Side-chain edits in a nanobody designed against bacterial nitric oxide dioxygenase

The target was bacterial nitric oxide dioxygenase, with the sequence: MNDQQKRLVQTSFARIVPKSEYAAKVFYGRLFEIIPEVQPLFKSDLKTQGIKLFQVISFAVCSLDNMDELLPLLHDLGRRHVKYGTQDSHYAFVGESLIWTLEKVLKDDFTPEIRQAWLDVYSLMAAAMAEAASQEIT

The starting nanobody, numbered sequentially along its chain, was: QVQLQESGGGLVQPGGSLRLSCAASGSGFIILMVGWYRQVPGKERELVATINRHDTTVFADSARGRFTISRGNAKNTVYLQMNNLKPEDTAVYYCWSVILDPDQFVTWGQGTQVTVSS

Predicted complex (target, then binder):
């Protein structure tokens, strides 16, 4: 990611943070709509899951310039998702739900440039998580 | 739980300066990001500035070049230095933070009034 993309993600995320509870509801609503078979994997209530979701996203956004700090978290998260029964195909649906959520929360502020920057961040996160998950399965 | 307390608001003439403080208190938390929003009555809250745990800052266009944001090391305190204030900067300024905590993600302060008038 170039510096402009990092700035776009960080700026747009700062606008999402005050709406994080709503954003989490939109995210899980969309996720369960497009891939309902993952719903049983979410044993905790959605408020608790929303907190965890936004903490991970926040850590990633804050660490875009410090990948050495970010990667251990993503690797740990990927390993834990294998234990929950997550498959590699699920990451594509998670990414789709994330982008849907950003569009709904940011509305007219969700420009094509911001969309692409978030796709790049998510691709980086998903790749790191999937790498750790494949090591766990070996 | 983390609690935030703003201070430093008040009345100032156009062209003047104010320094807002946001002090975090509580235990067992890690702060990822602290920021400032402002709200004019009847309008939505507007982002002003943020600073993250790595000292990366973000500014709204209306604040860029006039405002700075910094962290005090000893007191879990973040400062918003506002220079060359204009009447359109009149608002309630809210501190907020993003926290790593099992039960809390975002918390808000109570707000402090900034009034810019002659």
């Amino acid at each position: 990611m170039n510096d402009q993309q990092k700035r776009l993600v960080q700026t747009s995320f700062a606008r999402i943070v005050p709406k994080s509870e709503y954003a989490a509801k939109v995210f899980y609503g969309r996720l369960f709509e497009i891939i309902p078979e993952v719903q049983p994997l979410f044993k905790s209530d959605l408020k608790t899951q929303g907190i965890k979701l936004f903490q991970v996203i926040s850590f990633a956004v804050c660490s875009l310039d410090n990948m050495d700090e970010l990667l251990p978290l993503l690797h740990d998260l990927g390993r834990r998702h294998v234990k929950y029964g997550t498959q590699d195909s699920h990451y594509a649906f998670v990414g789709e739900s994330l982008i849907w959520t950003l569009e709904k929360v940011l509305k007219d502020d969700f420009t094509p440039e911001i969309r692409q920057a978030w796709l790049d961040v998510y691709s980086l996160m998903a790749a790191a998580m999937a790498e750790a998950a494949s090591q766990e399965i070996t | 739980q983390v609690q935030l307390q703003e201070s430093g608001g008040g009345l100032v003439q156009p062209g003047g300066s104010l320094r807002l403080s946001c002090a975090a208190s509580g235990s067992g938390f890690i702060i990822l990001m602290v920021g400032w929003y402002r709200q004019v009555p009847g309008k939505e809250r507007e982002l002003v500035a943020t600073i993250n745990r790595h000292d990366t800052t973000v500014f709204a266009d209306s604040a860029r070049g006039r405002f700075t944001i910094s962290r005090g090391n000893a007191k879990n305190t973040v400062y918003l230095q506002m220079n060359n204030l204009k009447p359109e900067d009149t608002a309630v300024y809210y501190c907020w933070s993003v926290i790593l905590d099992p039960d809390q993600f975002v918390t808000w302060g109570q707000g402090t009034q900034v009034t810019v008038s002659s």

All structures and binding outcomes described here were predicted by computer, and none was measured.

The first trial combined L32P in CDR1, R53S in CDR2 and D101G in CDR3. Predicted binding moved downward from the starting design, which remained the reference. L32 had rested against target S58 and F59, whereas proline met C62 instead. Serine, short and uncharged, gave up the salt bridge from R53 to target E69. Glycine kept the backbone hydrogen bond to target Q55, so the other two edits seemed the likelier causes.

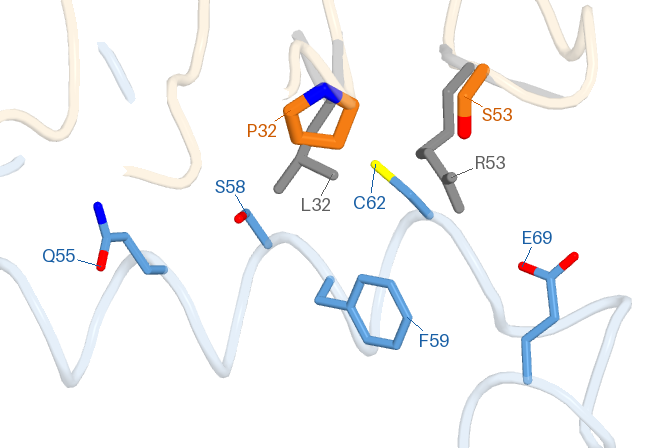
L32P and R53S near target S58, F59, C62 and E69, with old side chains in gray, new ones in orange and target residues in blue. Here and below, any dashes link polar atoms that lie close in one sampled model; the discussion ignores those that don't recur across predictions.

The CDR2 edits R53M and H54R severely compromised predicted affinity. In the reference, both positions engaged target E69, R53 through its charge and H54 through a hydrogen bond, and H54 also lay against target N66. The variant could not be placed reliably on the target, so its contacts offered no explanation, but moving the arginine one position along did not appear to compensate.

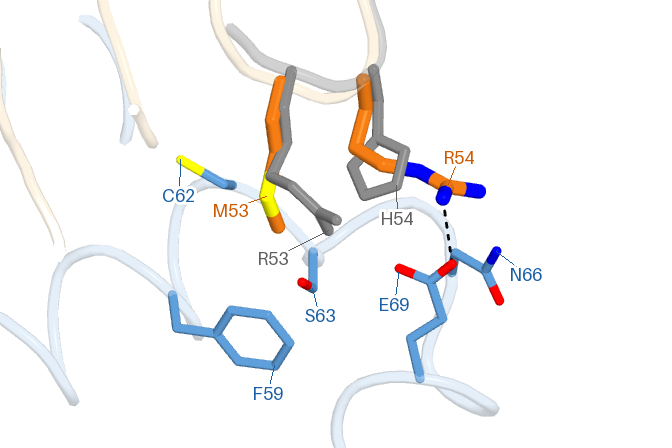
H54R and R53M beside target C62, N66 and E69.

With V58S in CDR2 and F105R in CDR3, the nanobody was expected to associate less readily than the reference. V58 had touched target Q10 and T11, and the F105 ring had sat among target S20, F54 and Q55. No dependable pose emerged. Both edits replaced a nonpolar side chain with a polar or charged one, which may have been costly to bury.

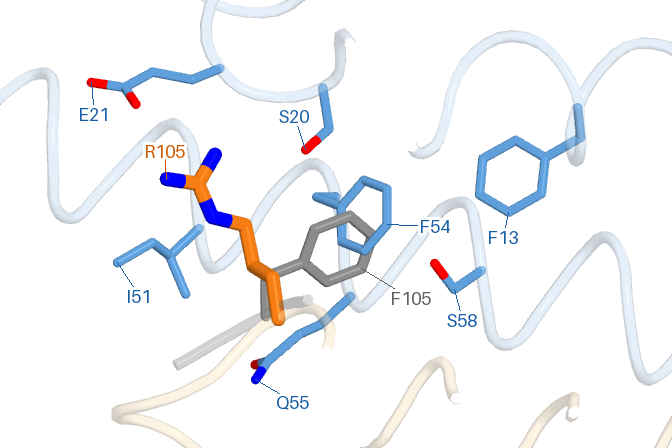
F105R among target S20, I51, F54 and Q55.

A variant carrying D101N and F105T, both in CDR3, was probably indistinguishable from the reference in predicted binding and was not retained. N101 preserved the backbone hydrogen bond to target Q55, although I99 lost its own. Threonine at 105 still met target F54 and Q55 and exchanged S20 for I51, while binder V98 and V106 gained contact with F54. These neighbors may have made up for the missing ring.

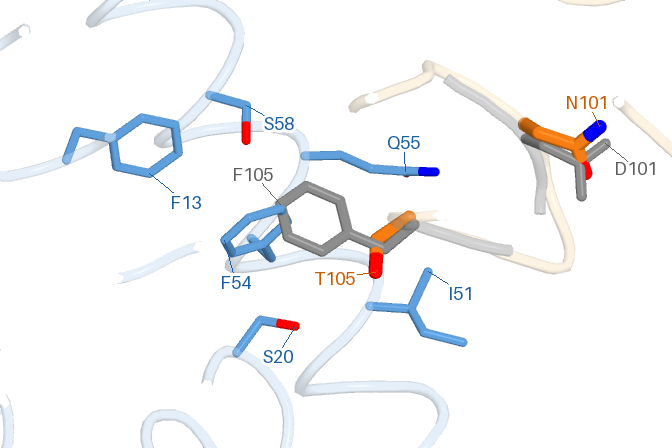
F105T and D101N near target I51, F54 and Q55.

With N52K in CDR2 and F105W in CDR3, the modelled hold on the target loosened greatly. N52 had lain against target C62, and F105 against target S20, F54 and Q55. Either the long, charged lysine or the larger indole could have been difficult to accommodate, but the pose was too uncertain to distinguish these possibilities.

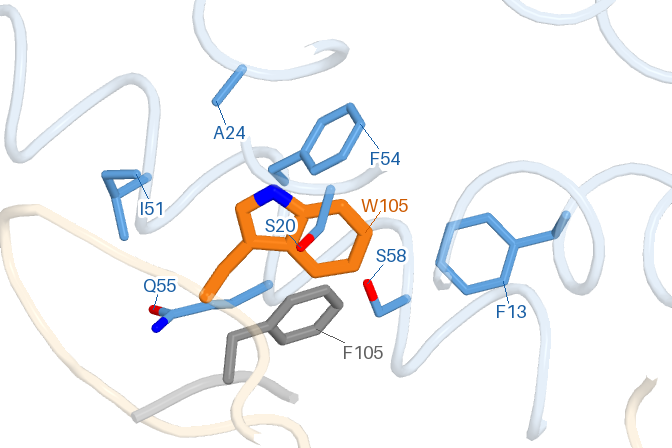
F105W among target S20, F54, Q55 and S58.

For H54Y in CDR2 together with F105Y in CDR3, the direction of predicted binding was upward. Y54 kept the histidine's contact with target N66 and hydrogen bond to E69, while its longer side chain also lay along C62, S63 and E69. Y105 retained the phenylalanine's partners, added target I51 and formed a hydrogen bond to target S58. Tyrosine, offering both a broad ring and a hydroxyl, plausibly suited these partly polar surfaces. Both edits were carried into the new reference.

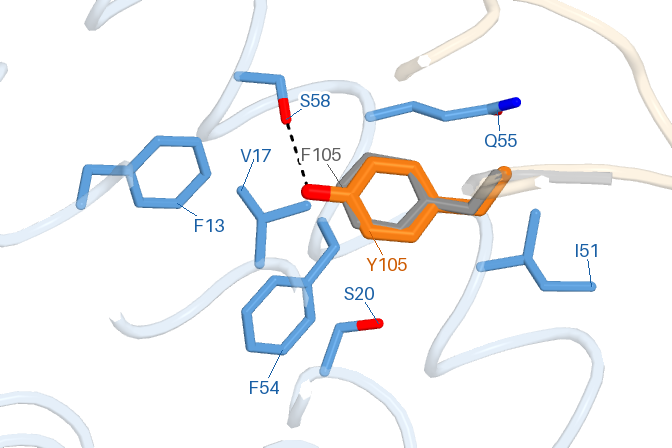
F105Y with target S20, I51, F54, Q55 and S58.

Y54G in CDR2 and V98A in CDR3 reduced predicted affinity. Glycine made no lasting contact where tyrosine had covered target C62, S63, N66 and E69. Alanine lost the valine's nonpolar contact with target V17 and only grazed S58. Both truncations removed packing surface, and either could have accounted for the decline.

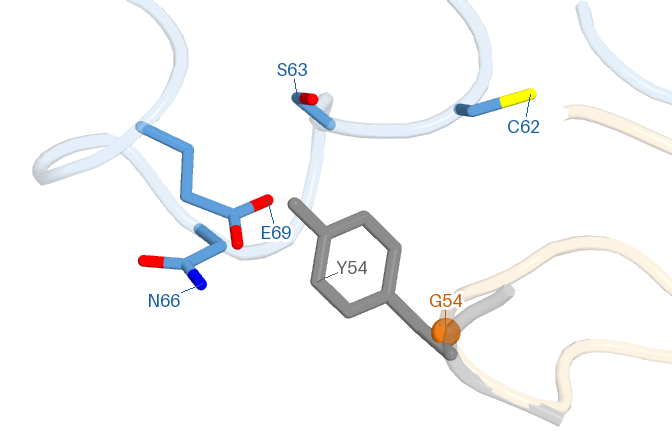
Y54G beside target C62, S63, N66 and E69.

The nanobody bearing L32F in CDR1 and Y54H in CDR2 was predicted to associate less readily than the reference. Phenylalanine kept the leucine's contact with target F59 but not with S58. Histidine still touched target N66 and hydrogen-bonded to E69, yet no longer reached C62 or S63. This suggested that the tyrosine's packing mattered beyond its hydrogen bond, although L32F may have shared the cost.

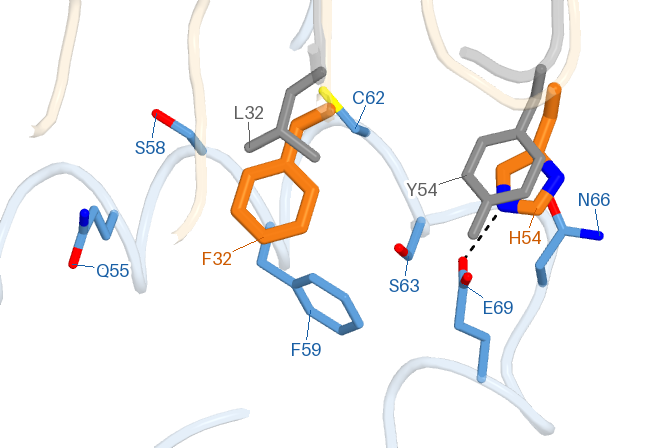
Y54H and L32F near target S58, F59, C62, N66 and E69.

The CDR3 combination of I99L, D103G and V106L was likely to bind more tightly, according to the prediction, and became the reference. L99 kept the backbone hydrogen bond to target Q55, position 103 remained at the fringe of target I51, and L106 met target V17 as valine had. Binder M33 regained a contact with target F13 that had lapsed with the tyrosine edits. Such small differences did not clearly explain the improvement.

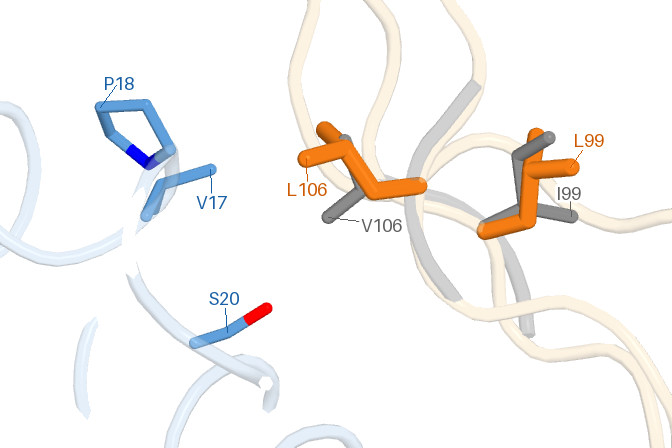
V106L and I99L with target V17, P18 and S20.

With N52L and R53A in CDR2 and L106A in CDR3, the computed grip on the target slackened sharply. Position 52 left target C62 for Q10. A53 could not replace the salt bridge to target E69, nor A106 the contact with target V17. The unedited Y54 also lost its packing against target C62, S63 and E69, suggesting that the disturbance had spread through CDR2.

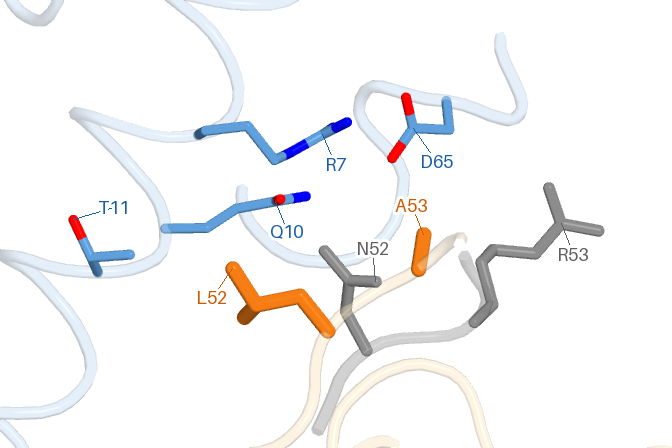
N52L and R53A near target R7, Q10, T11 and D65, with the old binder superimposed on the new pose.

T50S, R53K and Y54D, all in CDR2, sent predicted binding steeply downward. Serine, like threonine, only brushed target A14. Lysine preserved the salt bridge to target E69 and added contacts with F59, C62 and S63. Aspartate, however, surrendered the tyrosine's packing and placed a negative charge beside target E69. Repulsion and lost surface were the most plausible causes, and keeping a positive charge at 53 did not rescue the design.

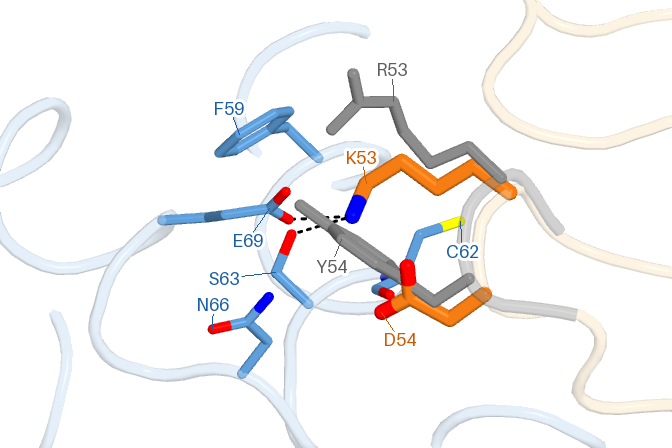
Y54D and R53K beside target F59, C62, S63 and E69.

The CDR1 edits I30R and M33I boosted predicted affinity and were adopted into the reference. Neither residue at 30 made a stable target contact, while the branched I33 met target C62 where methionine had reached F13. The pose shifted, bringing binder L32 against target C62, and framework Y37 and R45 against target V17 and P18, respectively. Binder V98 left target V17, and L100 left Q55. In this arrangement Y54 had lost target S63 but reached D65 and L70, and N52 hydrogen-bonded to D65. The benefit may have come from this reseating as a whole.

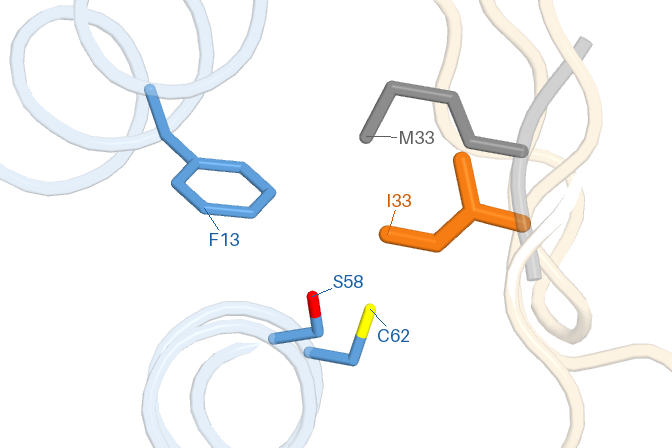
M33I near target F13, S58 and C62.

With Y54H in CDR2 and D101S in CDR3, the nanobody was expected to associate far less readily than the reference. Histidine kept the hydrogen bond to target E69 but lost the tyrosine's packing across C62, D65, N66, E69 and L70. S101 made a backbone hydrogen bond to target Q55, which D101 had by then only skimmed. The pose moved, breaking the bond from N52 to target D65 and separating L32 from target C62. The tyrosine may therefore have helped to hold the reference pose.

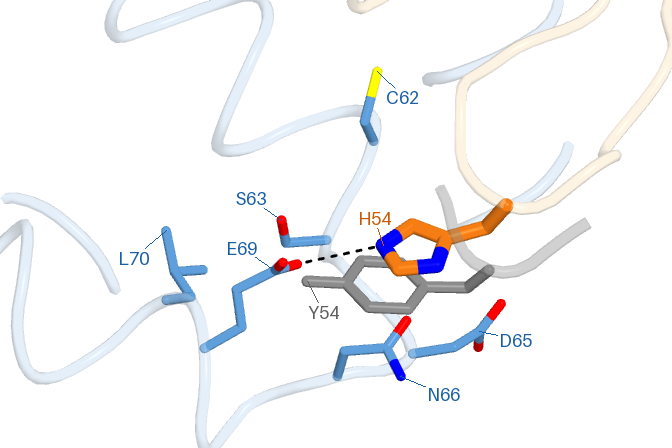
Y54H against target C62, D65, N66, E69 and L70.

The CDR2 pair N52F and R53M was probably looser than the reference in predicted binding. F52 kept contact with target C62 and added Q10 and V61, but could not hydrogen-bond to D65. M53 traded the salt bridge to target E69 for contact with F59 and C62. The pose shifted, and Y37 and R45 lost their contacts with target V17 and P18. The added nonpolar packing apparently did not repay these losses.

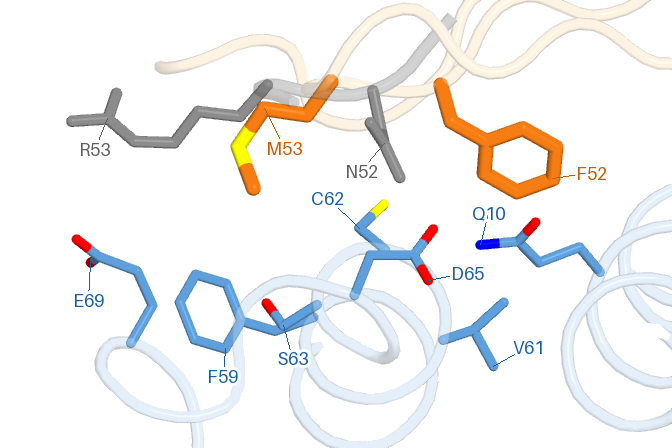
N52F and R53M near target Q10, F59, C62, D65 and E69.

With Y105S and L106W in CDR3, the modelled hold on the target was essentially unchanged, and the reference was kept. Y105 by then rested only against target I51, which serine scarcely reached. Tryptophan settled against target S20 and F54, whereas L106 had merely grazed I51 and F54. A ring gained at one position may have offset the ring lost next door.

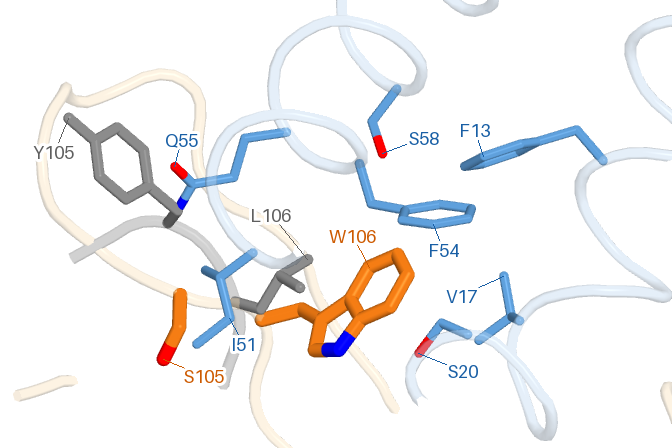
L106W and Y105S among target S20, I51, F54 and Q55.

For N52F, R53M and Y54H together in CDR2, predicted binding moved downward. F52 met target Q10 and C62, and M53 met target F59 and C62, again forfeiting the polar bonds to D65 and E69. H54 kept only the hydrogen bond to E69. In the shifted pose, binder R30 formed a salt bridge with target E69, but Y37 lost its hydrogen bond to the backbone of target A14. Since N52F and R53M had already lowered the prediction without it, Y54H could not be assigned a clear cost here.

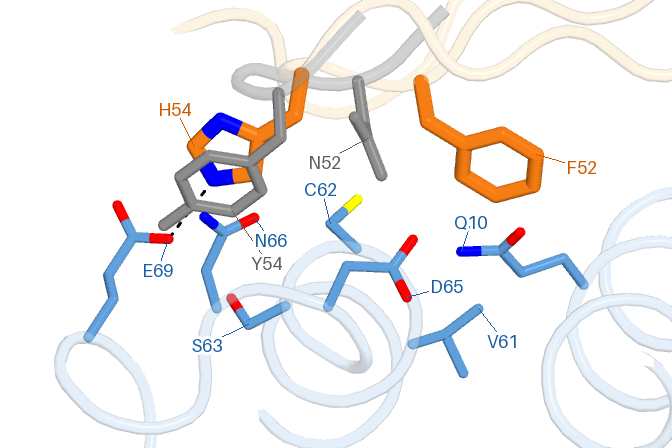
Y54H and N52F near target Q10, C62, D65, N66 and E69.

The best design carried I30R, M33I, H54Y, I99L, D103G, F105Y and V106L. It had a confidently modelled interface and was predicted to bind far better than the starting nanobody. Its sequence was: QVQLQESGGGLVQPGGSLRLSCAASGSGFRILIVGWYRQVPGKERELVATINRYDTTVFADSARGRFTISRGNAKNTVYLQMNNLKPEDTAVYYCWSVLLDPGQYLTWGQGTQVTVSS

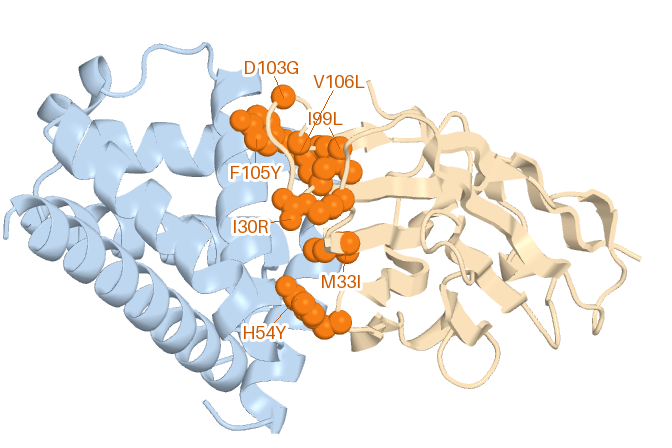
The final complex, with the target in pale blue, the binder in pale orange and side chains that differ from the start as orange spheres.

Because edits were always made in groups, preferences at single positions remained inferences. The predictions most consistently favored a CDR2 matched to target D65 and E69, with a small hydrogen-bonding asparagine at 52, a positively charged arginine at 53 and a tyrosine at 54 spanning the surface from C62 to L70. Beside these, they favored aliphatic residues at binder 32 and 33, around target F59 and C62. Binder Y37, R45, L47, W96 and W108, never edited, covered the target stretch from A14 to P18, and V58 met target Q10, T11 and A14. CDR3 contributed a backbone hydrogen bond from L99 to target Q55 and packing from L100 and Y105 against target F59 and I51, and it tolerated smaller residues at 105 when neighbors took up contact.

The predictions disfavored an acid at 54 next to target E69, shortening of that tyrosine, and bulkier or nonpolar replacements for N52. Every variant lacking R53 also fared worse, as did those with proline or phenylalanine at 32, or arginine or tryptophan at 105. Overall, they favored close nonpolar and aromatic packing that preserved the polar bonds to the target's acidic residues.